The target was a bacterial NIPSNAP family containing protein.

Target sequence: MYQLRIYKVNPEKREAFHDRFKNHAMRIMQKYEFSMVAMWESFTEHDLEFIYILDWPDIETMKIQWEAFLADQEWIDIKKKMDLDIGEPVLQVTDRILNPIEYSPISTIQVP

Starting binder sequence: GLSKEEEEEAIRRFEKILKKLRKAAKKAEEAGDTKELKEIIAEGIKMMREIHKHKGLSKRLKKILKEFRKLVREVFKKVHGDSDNYYP

Backbone model:
């Protein structure tokens, strides 16, 4: 199963958001065995969005790995410091569970 | 899938993780220090995801993984309560 994540990002904090995600979030997600499929950035007339897809074996596994990631002290400290220094760059999170559709050109994704 | 030998080794290693986790959960509940607890959970998650790379998991493996997930959720509920809502 897949999890679609859509962050609405404050455009004034775009660089700080990407630095945090690239240099810290990715590494800490790997520590907790997150399977990152792909990441994109999308610009609309009024919104900057960061979009990524995760691959999970099931919902219950997803829940405990997310709880472990969010409880990671290094991650908590990194988010707290950025919020104090410049404010939190992520304004909103949309989250959706995606199930593969058999007739899709890519119905399952193999993550190395 | 896993061979019978690989499955038995995985079960033995996971049972050790469960024992460590229960012990560390008691220590965290009594003393408030969650560092060791979080490290054991990370180790258990790593082993769980290695098992999930194989298709056709046995009933024994599914049972021990379910016990692990249940224990981790109970521990987080006791130690942190309801934390950030980044998932529905």
């Amino acid at each position: 199963m897949y999890q679609l994540r859509i962050y609405k990002v404050n455009p004034e904090k775009r660089e700080a958001f990407h630095d945090r995600f690239k240099n810290h979030a990715m590494r800490i997600m790997q520590k907790y065995e997150f399977s990152m499929v792909a990441m994109w950035e999308s610009f609309t007339e009024h919104d900057l969005e960061f979009i990524y897809i995760l691959d999970w074996p099931d919902i219950e596994t997803m829940k405990i790995q997310w709880e472990a990631f969010l409880a990671d002290q290094e991650w908590i400290d990194i988010k707290k410091k950025m919020d104090l220094d410049i404010g939190e760059p992520v304004l909103q999170v949309t989250d959706r569970i995606l199930n593969p559709i058999e007739y899709s050109p890519i119905s399952t994704i193999q993550v190395p | 899938g896993l061979s019978k030998e690989e499955e038995e080794e995985a079960i033995r290693r996971f049972e050790k993780i469960l024992k460590k986790l229960r012990k560390a959960a008691k220590k965290a509940e009594e003393a408030g220090d969650t560092k060791e607890l979080k490290e054991i959970i990370a180790e258990g998650i790593k082993m769980m995801r290695e098992i999930h790379k194989h298709k056709g998991l046995s009933k024994r493996l599914k049972k021990i993984l379910k016990e692990f997930r249940k224990l981790v959720r109970e521990v987080f509920k006791k130690v942190h309560g309801d934390s950030d809502n980044y998932y529905p």

All structures and binding effects described here were computed, not measured.

## Design 1: I45F + R69Q

The binder bearing I45F + R69Q was predicted to engage the target far less tightly than the starting design. On binder helix 2, I45 had nestled against target Y32, E33 and Q65, while R69 on helix 3 had lain against target E60, T61 and I64. The variant could not be placed reliably. Phenylalanine may have been too bulky, or glutamine too short to replace arginine.

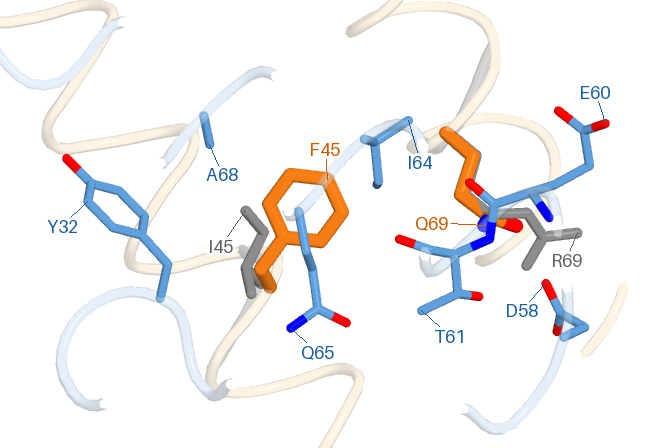
I45F + R69Q on the earlier pose, near target Y32, E60, I64 and Q65, with old side chains gray, new ones orange and target residues blue. The close-ups each come from a single predicted structure, whose polar contacts are dashed; the text counts only contacts that most of the models share.

## Design 2: F76I + Y86D

Once F76I + Y86D was introduced, predicted binding was about the same, and the starting design stayed. On binder helix 3, the smaller I76 kept phenylalanine's contacts with target E67 and A68 but not A71. In the binder's tail loop, Y86 had hydrogen-bonded through its backbone to target R5 and rested on L70, whereas D86 only grazed L70. New contacts elsewhere, including a hydrogen bond from binder H52 to target T61, may have offset these losses.

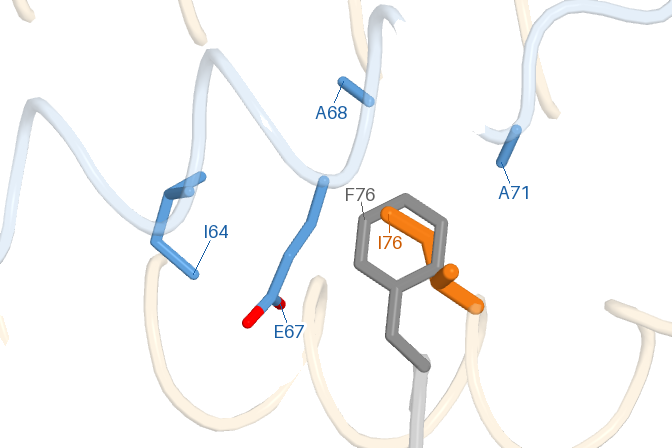
F76I beside target I64, E67, A68 and A71.

## Design 3: M48Q + R73S

With M48Q + R73S, the binder's predicted hold loosened sharply, leaving no dependable pose. M48 on binder helix 2 had contacted target T61, I64 and Q65, and R73 on helix 3 had formed a salt bridge with target E60. Polar glutamine is a poor partner for isoleucine, and serine cannot form a salt bridge, so either substitution could have contributed.

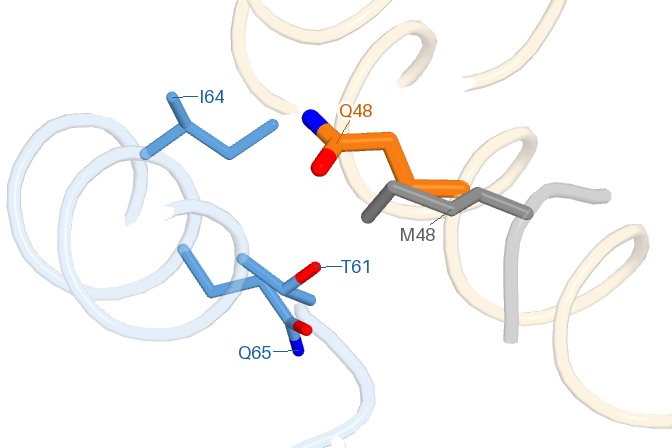
M48Q on the earlier pose, near target T61, I64 and Q65.

## Design 4: H52F + R73N

With H52F + R73N, the modelled binder held the target much less firmly, and its position became uncertain. H52 on binder helix 2 had leaned on target loop residue P57. Phenylalanine brought a larger ring without hydrogen-bonding groups, while asparagine removed the charge that had paired with target E60. Their effects could not be separated.

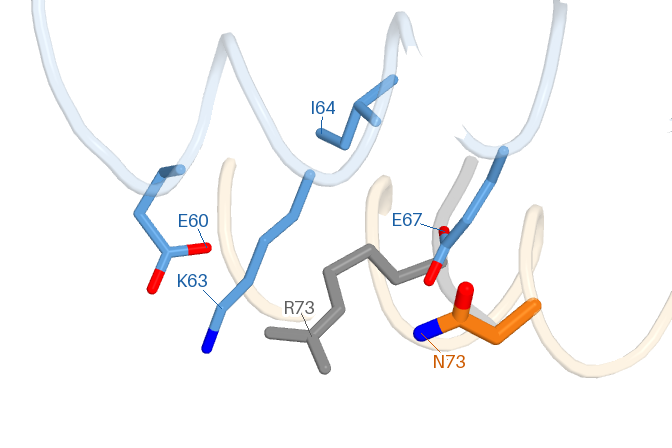
R73N beside target E60, K63, I64 and E67.

## Design 5: H80K + P88R

H80K + P88R was expected to leave the binder binding more tightly, making this the best design so far. On binder helix 3, H80 had brushed target A71, and K80 found no lasting partner. At the binder's tail end, P88 had made no stable contact, but R88 reached target E88. A long, positive side chain plausibly suited that acidic residue, although no salt bridge appeared and neither substitution was tested alone.

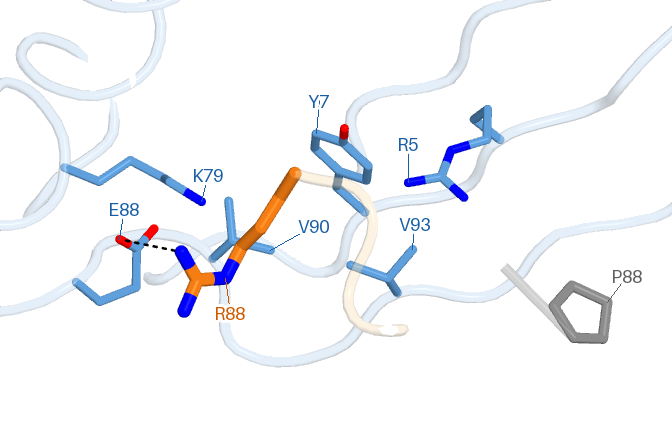
P88R near target K79, E88 and V90, with the old binder laid onto the new pose.

## Design 6: M48A + S83H

The binder bearing M48A + S83H was predicted to engage the target far less tightly than the best design so far, with no trustworthy placement. Binder loop residue S83 had lacked a steady contact, so suspicion fell on M48A. Like the earlier glutamine, alanine would offer less hydrophobic surface to target T61 and I64, though a cost from H83 remained possible.

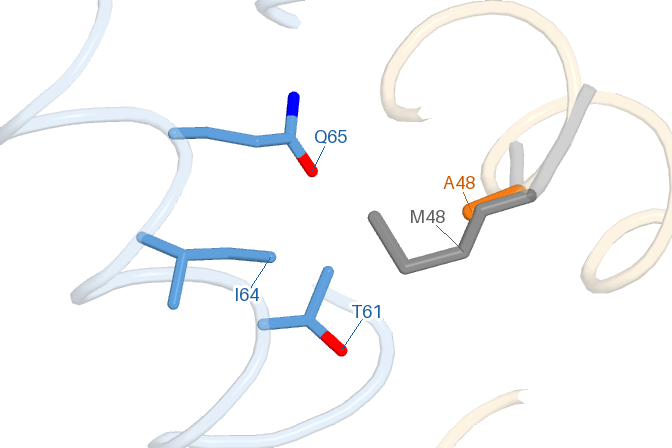
M48A on the earlier pose, near target T61, I64 and Q65.

## Design 7: E39K + K46N

Once E39K + K46N was introduced on helix 2, the binder became much weaker in the prediction and could not be positioned reliably. Binder K46 had lain against target E33, while E39 had no regular partner. Asparagine may have sacrificed useful reach and charge, or the new lysine may have been repelled by target K31.

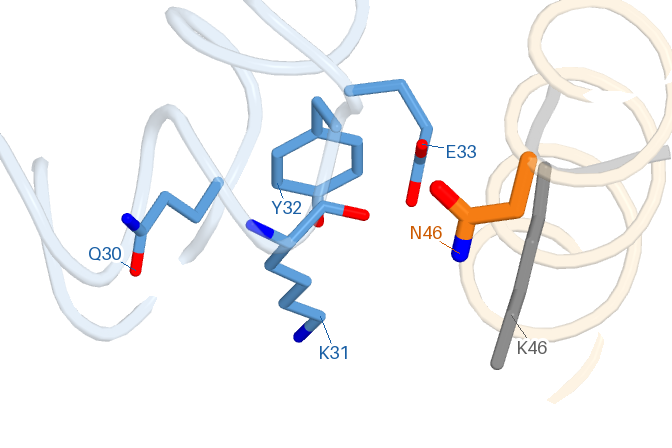
K46N on the earlier pose, near target K31, Y32 and E33.

## Design 8: Y87S + R88Q

With Y87S + R88Q, the computed hold was essentially unchanged, and the pair was not kept. In the binder's tail, Y87 had rested on target W66, whereas S87 only skimmed R5 and V93. Binder Q88 gave up target E88 but hydrogen-bonded to R20 and contacted K79, perhaps compensating for the missing aromatic ring.

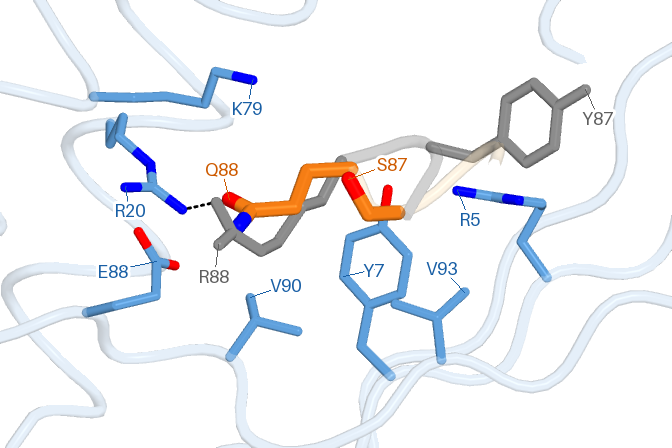
Y87S + R88Q near target R5, R20, K79, E88 and V93.

## Design 9: D84E + Y86A

With D84E + Y86A, the modelled binder held the target about as firmly, so the best design so far stood. Binder loop position 84 made no lasting contact with either acidic side chain. Binder Y86 by now only grazed target R5 and V93, so alanine, which had no stable partner, apparently gave up little.

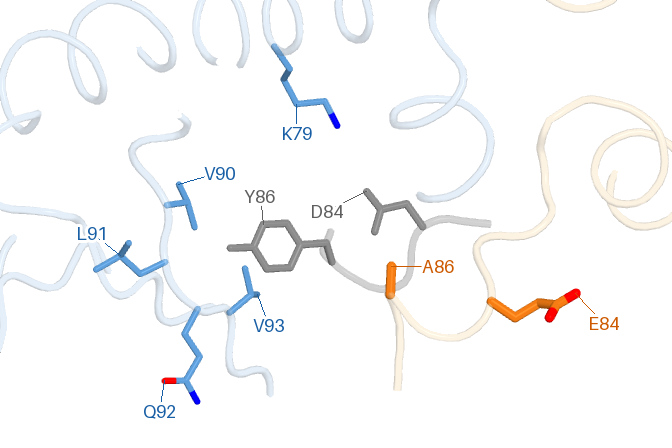
D84E + Y86A near target K79, V90 and V93.

## Design 10: K80T + Y87E

K80T + Y87E was expected to leave the binder binding less tightly. Neither lysine nor threonine at binder position 80 engaged the target steadily. Binder E87 lost tyrosine's packing against target W66 and only brushed R5 and L70. A charged carboxylate is a poor replacement for a ring beside tryptophan, which may explain the decline.

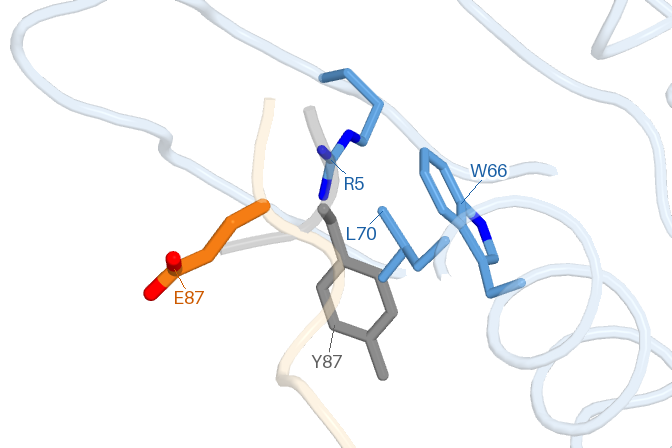
Y87E near target R5, W66 and L70.

## Design 11: F76I + Y87S

The binder bearing F76I + Y87S was predicted to engage the target less tightly than the best design so far. Binder I76 still met target E67, A68 and A71, but S87 lost the contact with target W66, and binder M48 and F68 came away from target I64. Shrinking both aromatic residues may have cost too much packing, this time without Q88 to compensate.

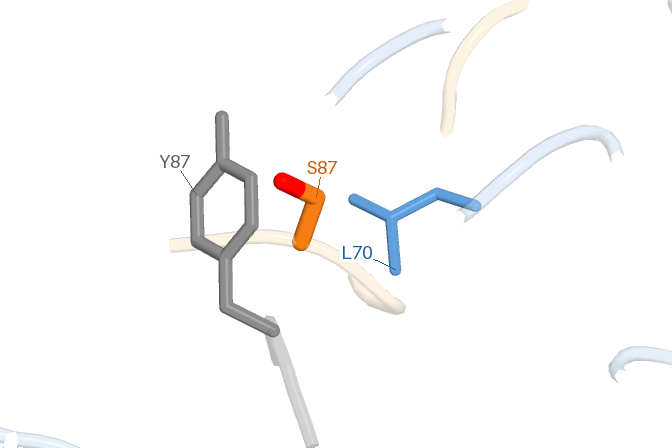
Y87S near target L70, with the old binder laid onto the new pose.

## Design 12: H52L + Y86D

Once H52L + Y86D was introduced, predicted binding became tighter, and both substitutions were carried forward. Binder L52 stayed against target P57, where a nonpolar side chain may suit the proline ring better than histidine did. Binder D86 exchanged faint contacts with target R5 and V93 for faint ones with L70 and K79, whose positive charge might favor aspartate. Either substitution could have supplied the gain.

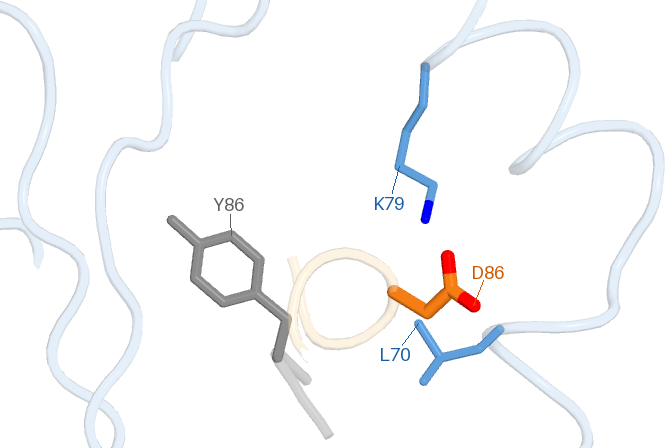
Y86D near target L70 and K79, with the old binder laid onto the new pose.

## Design 13: F76I

With F76I alone, the binder's predicted hold loosened. Binder I76 retained target E67 and A68 but no longer reached A71. Binder F68 and R69 also lost their contacts with target I64 and T61, respectively. In this setting, the larger phenylalanine apparently helped seat helix 3 along the target.

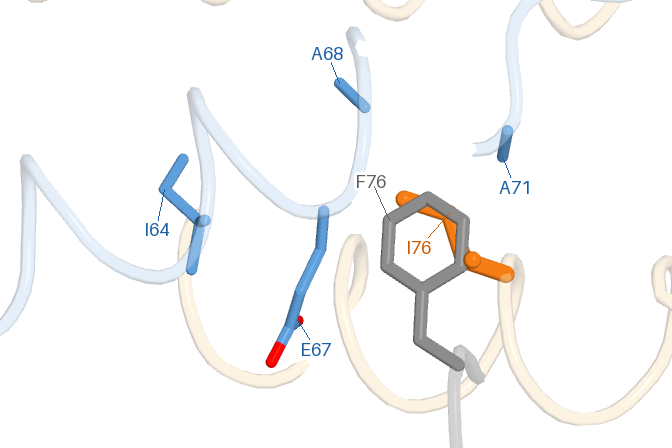
F76I beside target I64, E67, A68 and A71.

## Design 14: R49M + Y87K

With R49M + Y87K, the modelled binder held the target far less firmly, and no convincing pose emerged. R49 on binder helix 2 had contacted target E33 and P57 and hydrogen-bonded to Q65, a bond methionine's side chain cannot donate. Binder Y87 had lain against target R5, W66 and L70, with backbone hydrogen bonds to R5 and Y7. Lysine removed that ring and may have been repelled by target R5.

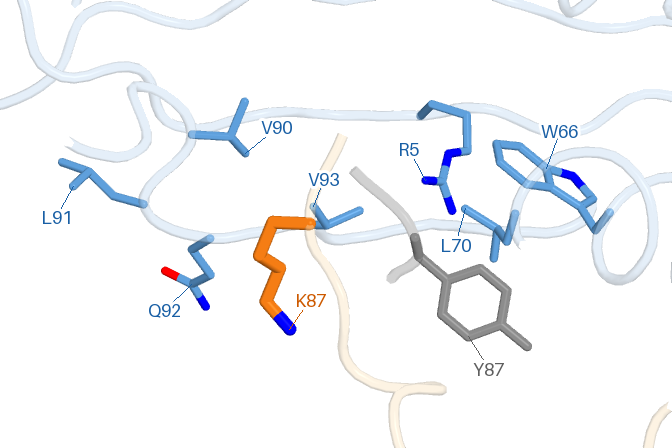
Y87K on the earlier pose, near target R5, W66 and L70.

## Design 15: I45T

I45T was expected to leave the binder binding much less tightly, with its placement unresolved. Binder I45 had sat among target Y32, E33 and Q65. Threonine is similarly branched but smaller and polar. Together with the earlier phenylalanine variant, this isolated substitution suggested that the site needed both hydrophobicity and a particular size.

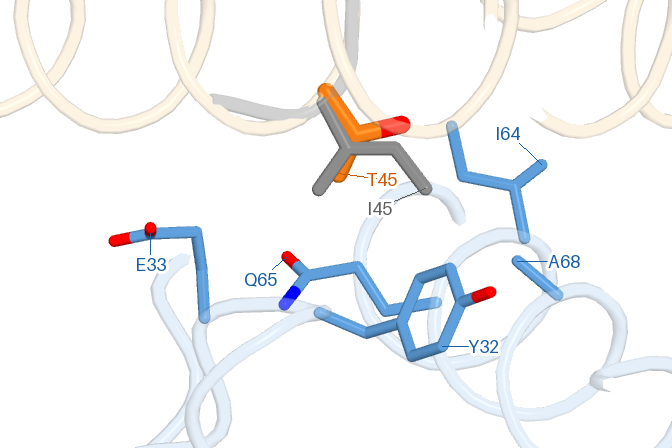
I45T on the earlier pose, near target Y32, E33, I64 and Q65.

## Design 16: K38M

The binder bearing K38M was predicted to engage the target more tightly and became the best design so far. On binder helix 2, K38 had touched target A71 and hydrogen-bonded to its backbone. Methionine gave up that bond but spread across target Y32, A68 and A71. An uncharged, flexible side chain probably suited this largely nonpolar patch. Binder K80 also settled against target A71, although helix 3 lost some packing elsewhere.

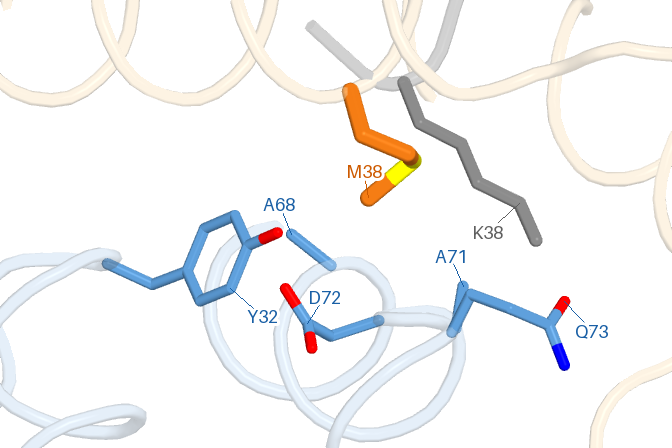
K38M beside target Y32, A68 and A71.

## Design 17: R73S + D84T

Once R73S + D84T was introduced, predicted binding was neither clearly tighter nor weaker, and the pair was set aside. Binder R73 had formed salt bridges with target E60 and E67, whereas S73 scarcely reached E67. Binder position 84 still had no steady partner. Relief of repulsion from target K63, and renewed packing of binder V72 against target I64, may have balanced the loss. This tolerance hinted that M48Q had been the costlier change in design 3.

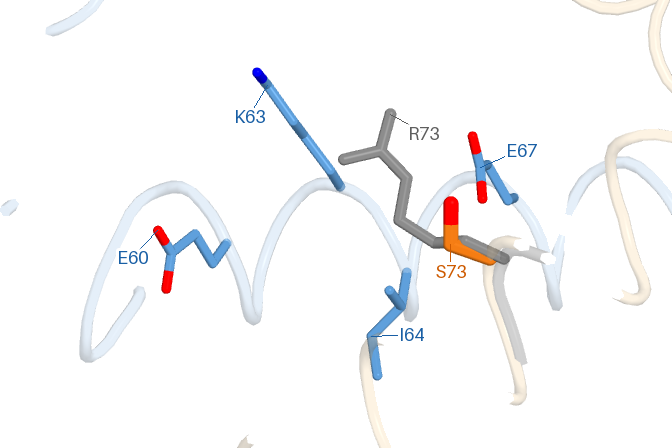
R73S beside target E60, K63, I64 and E67.

## Design 18: K27R + F76I

With K27R + F76I, the predicted hold tightened, and both substitutions were kept. Position 27 on binder helix 1 had no stable target contact before or after. Binder I76 preserved the contacts with target E67, A68 and A71, while binder K80 gained a hydrogen bond to target Q73. F76I alone had been unfavorable, so M38, now also covering target A68 and A71, may have changed what fitted here. The contacts did not settle the cause or reveal a role for R27.

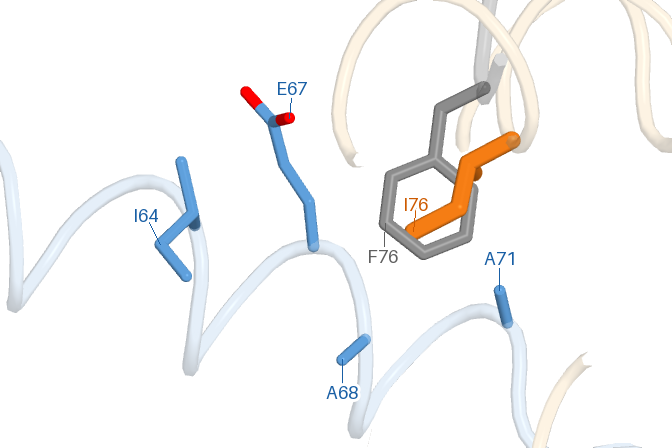
F76I beside target I64, E67, A68 and A71.

## The final design and what the target favored

Design 18 was the best overall, with far stronger predicted binding than the start. It carried K27R + K38M + H52L + F76I + H80K + Y86D + P88R.

Final binder sequence: GLSKEEEEEAIRRFEKILKKLRKAAKRAEEAGDTKELMEIIAEGIKMMREILKHKGLSKRLKKILKEFRKLVREVIKKVKGDSDNDYR

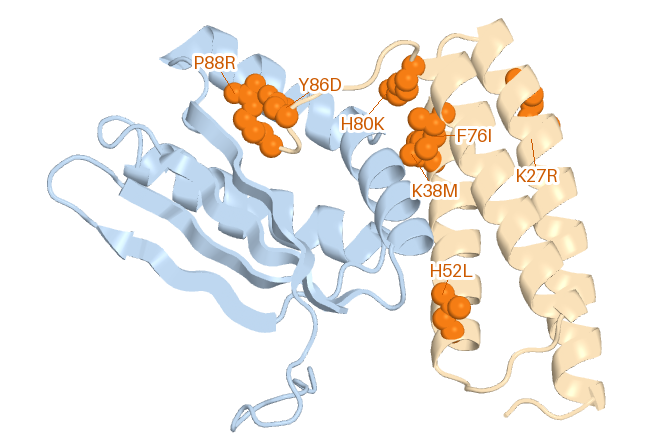
The final complex, with the target pale blue, the binder pale orange and side chains that differ from the start as orange spheres.

The predictions favored a largely hydrophobic face on binder helix 2: methionine at 38 against target Y32, A68 and A71, isoleucine at 45 against target Y32, I64 and Q65, methionine at 48 against target T61 and I64, and leucine at 52 against target P57. Beside these, the binder's long, positive K46 and R49 met target E33, with R49 also hydrogen-bonding to target Q65. Evidence was clearest at 38 and 45, which were changed alone.

On binder helix 3, the favored arrangement placed R69 against target E60 and I64, a hydrophobic residue at 76 over target A68 and A71, and K80 near target Q73. The preferred size at 76 depended on context, and the salt bridges of R73 appeared dispensable. The binder's tail tolerated changes at 84 and 86, while the best designs carried tyrosine at 87 and arginine at 88.

The predictions argued most directly against a small polar residue at binder position 45. Paired substitutions also cautioned against bulky rings at 45 or 52, a small or polar residue at 48, a charge at 87, reversing the charge of E39, which finally paired with target K31, and removing the charges at 46 or 49.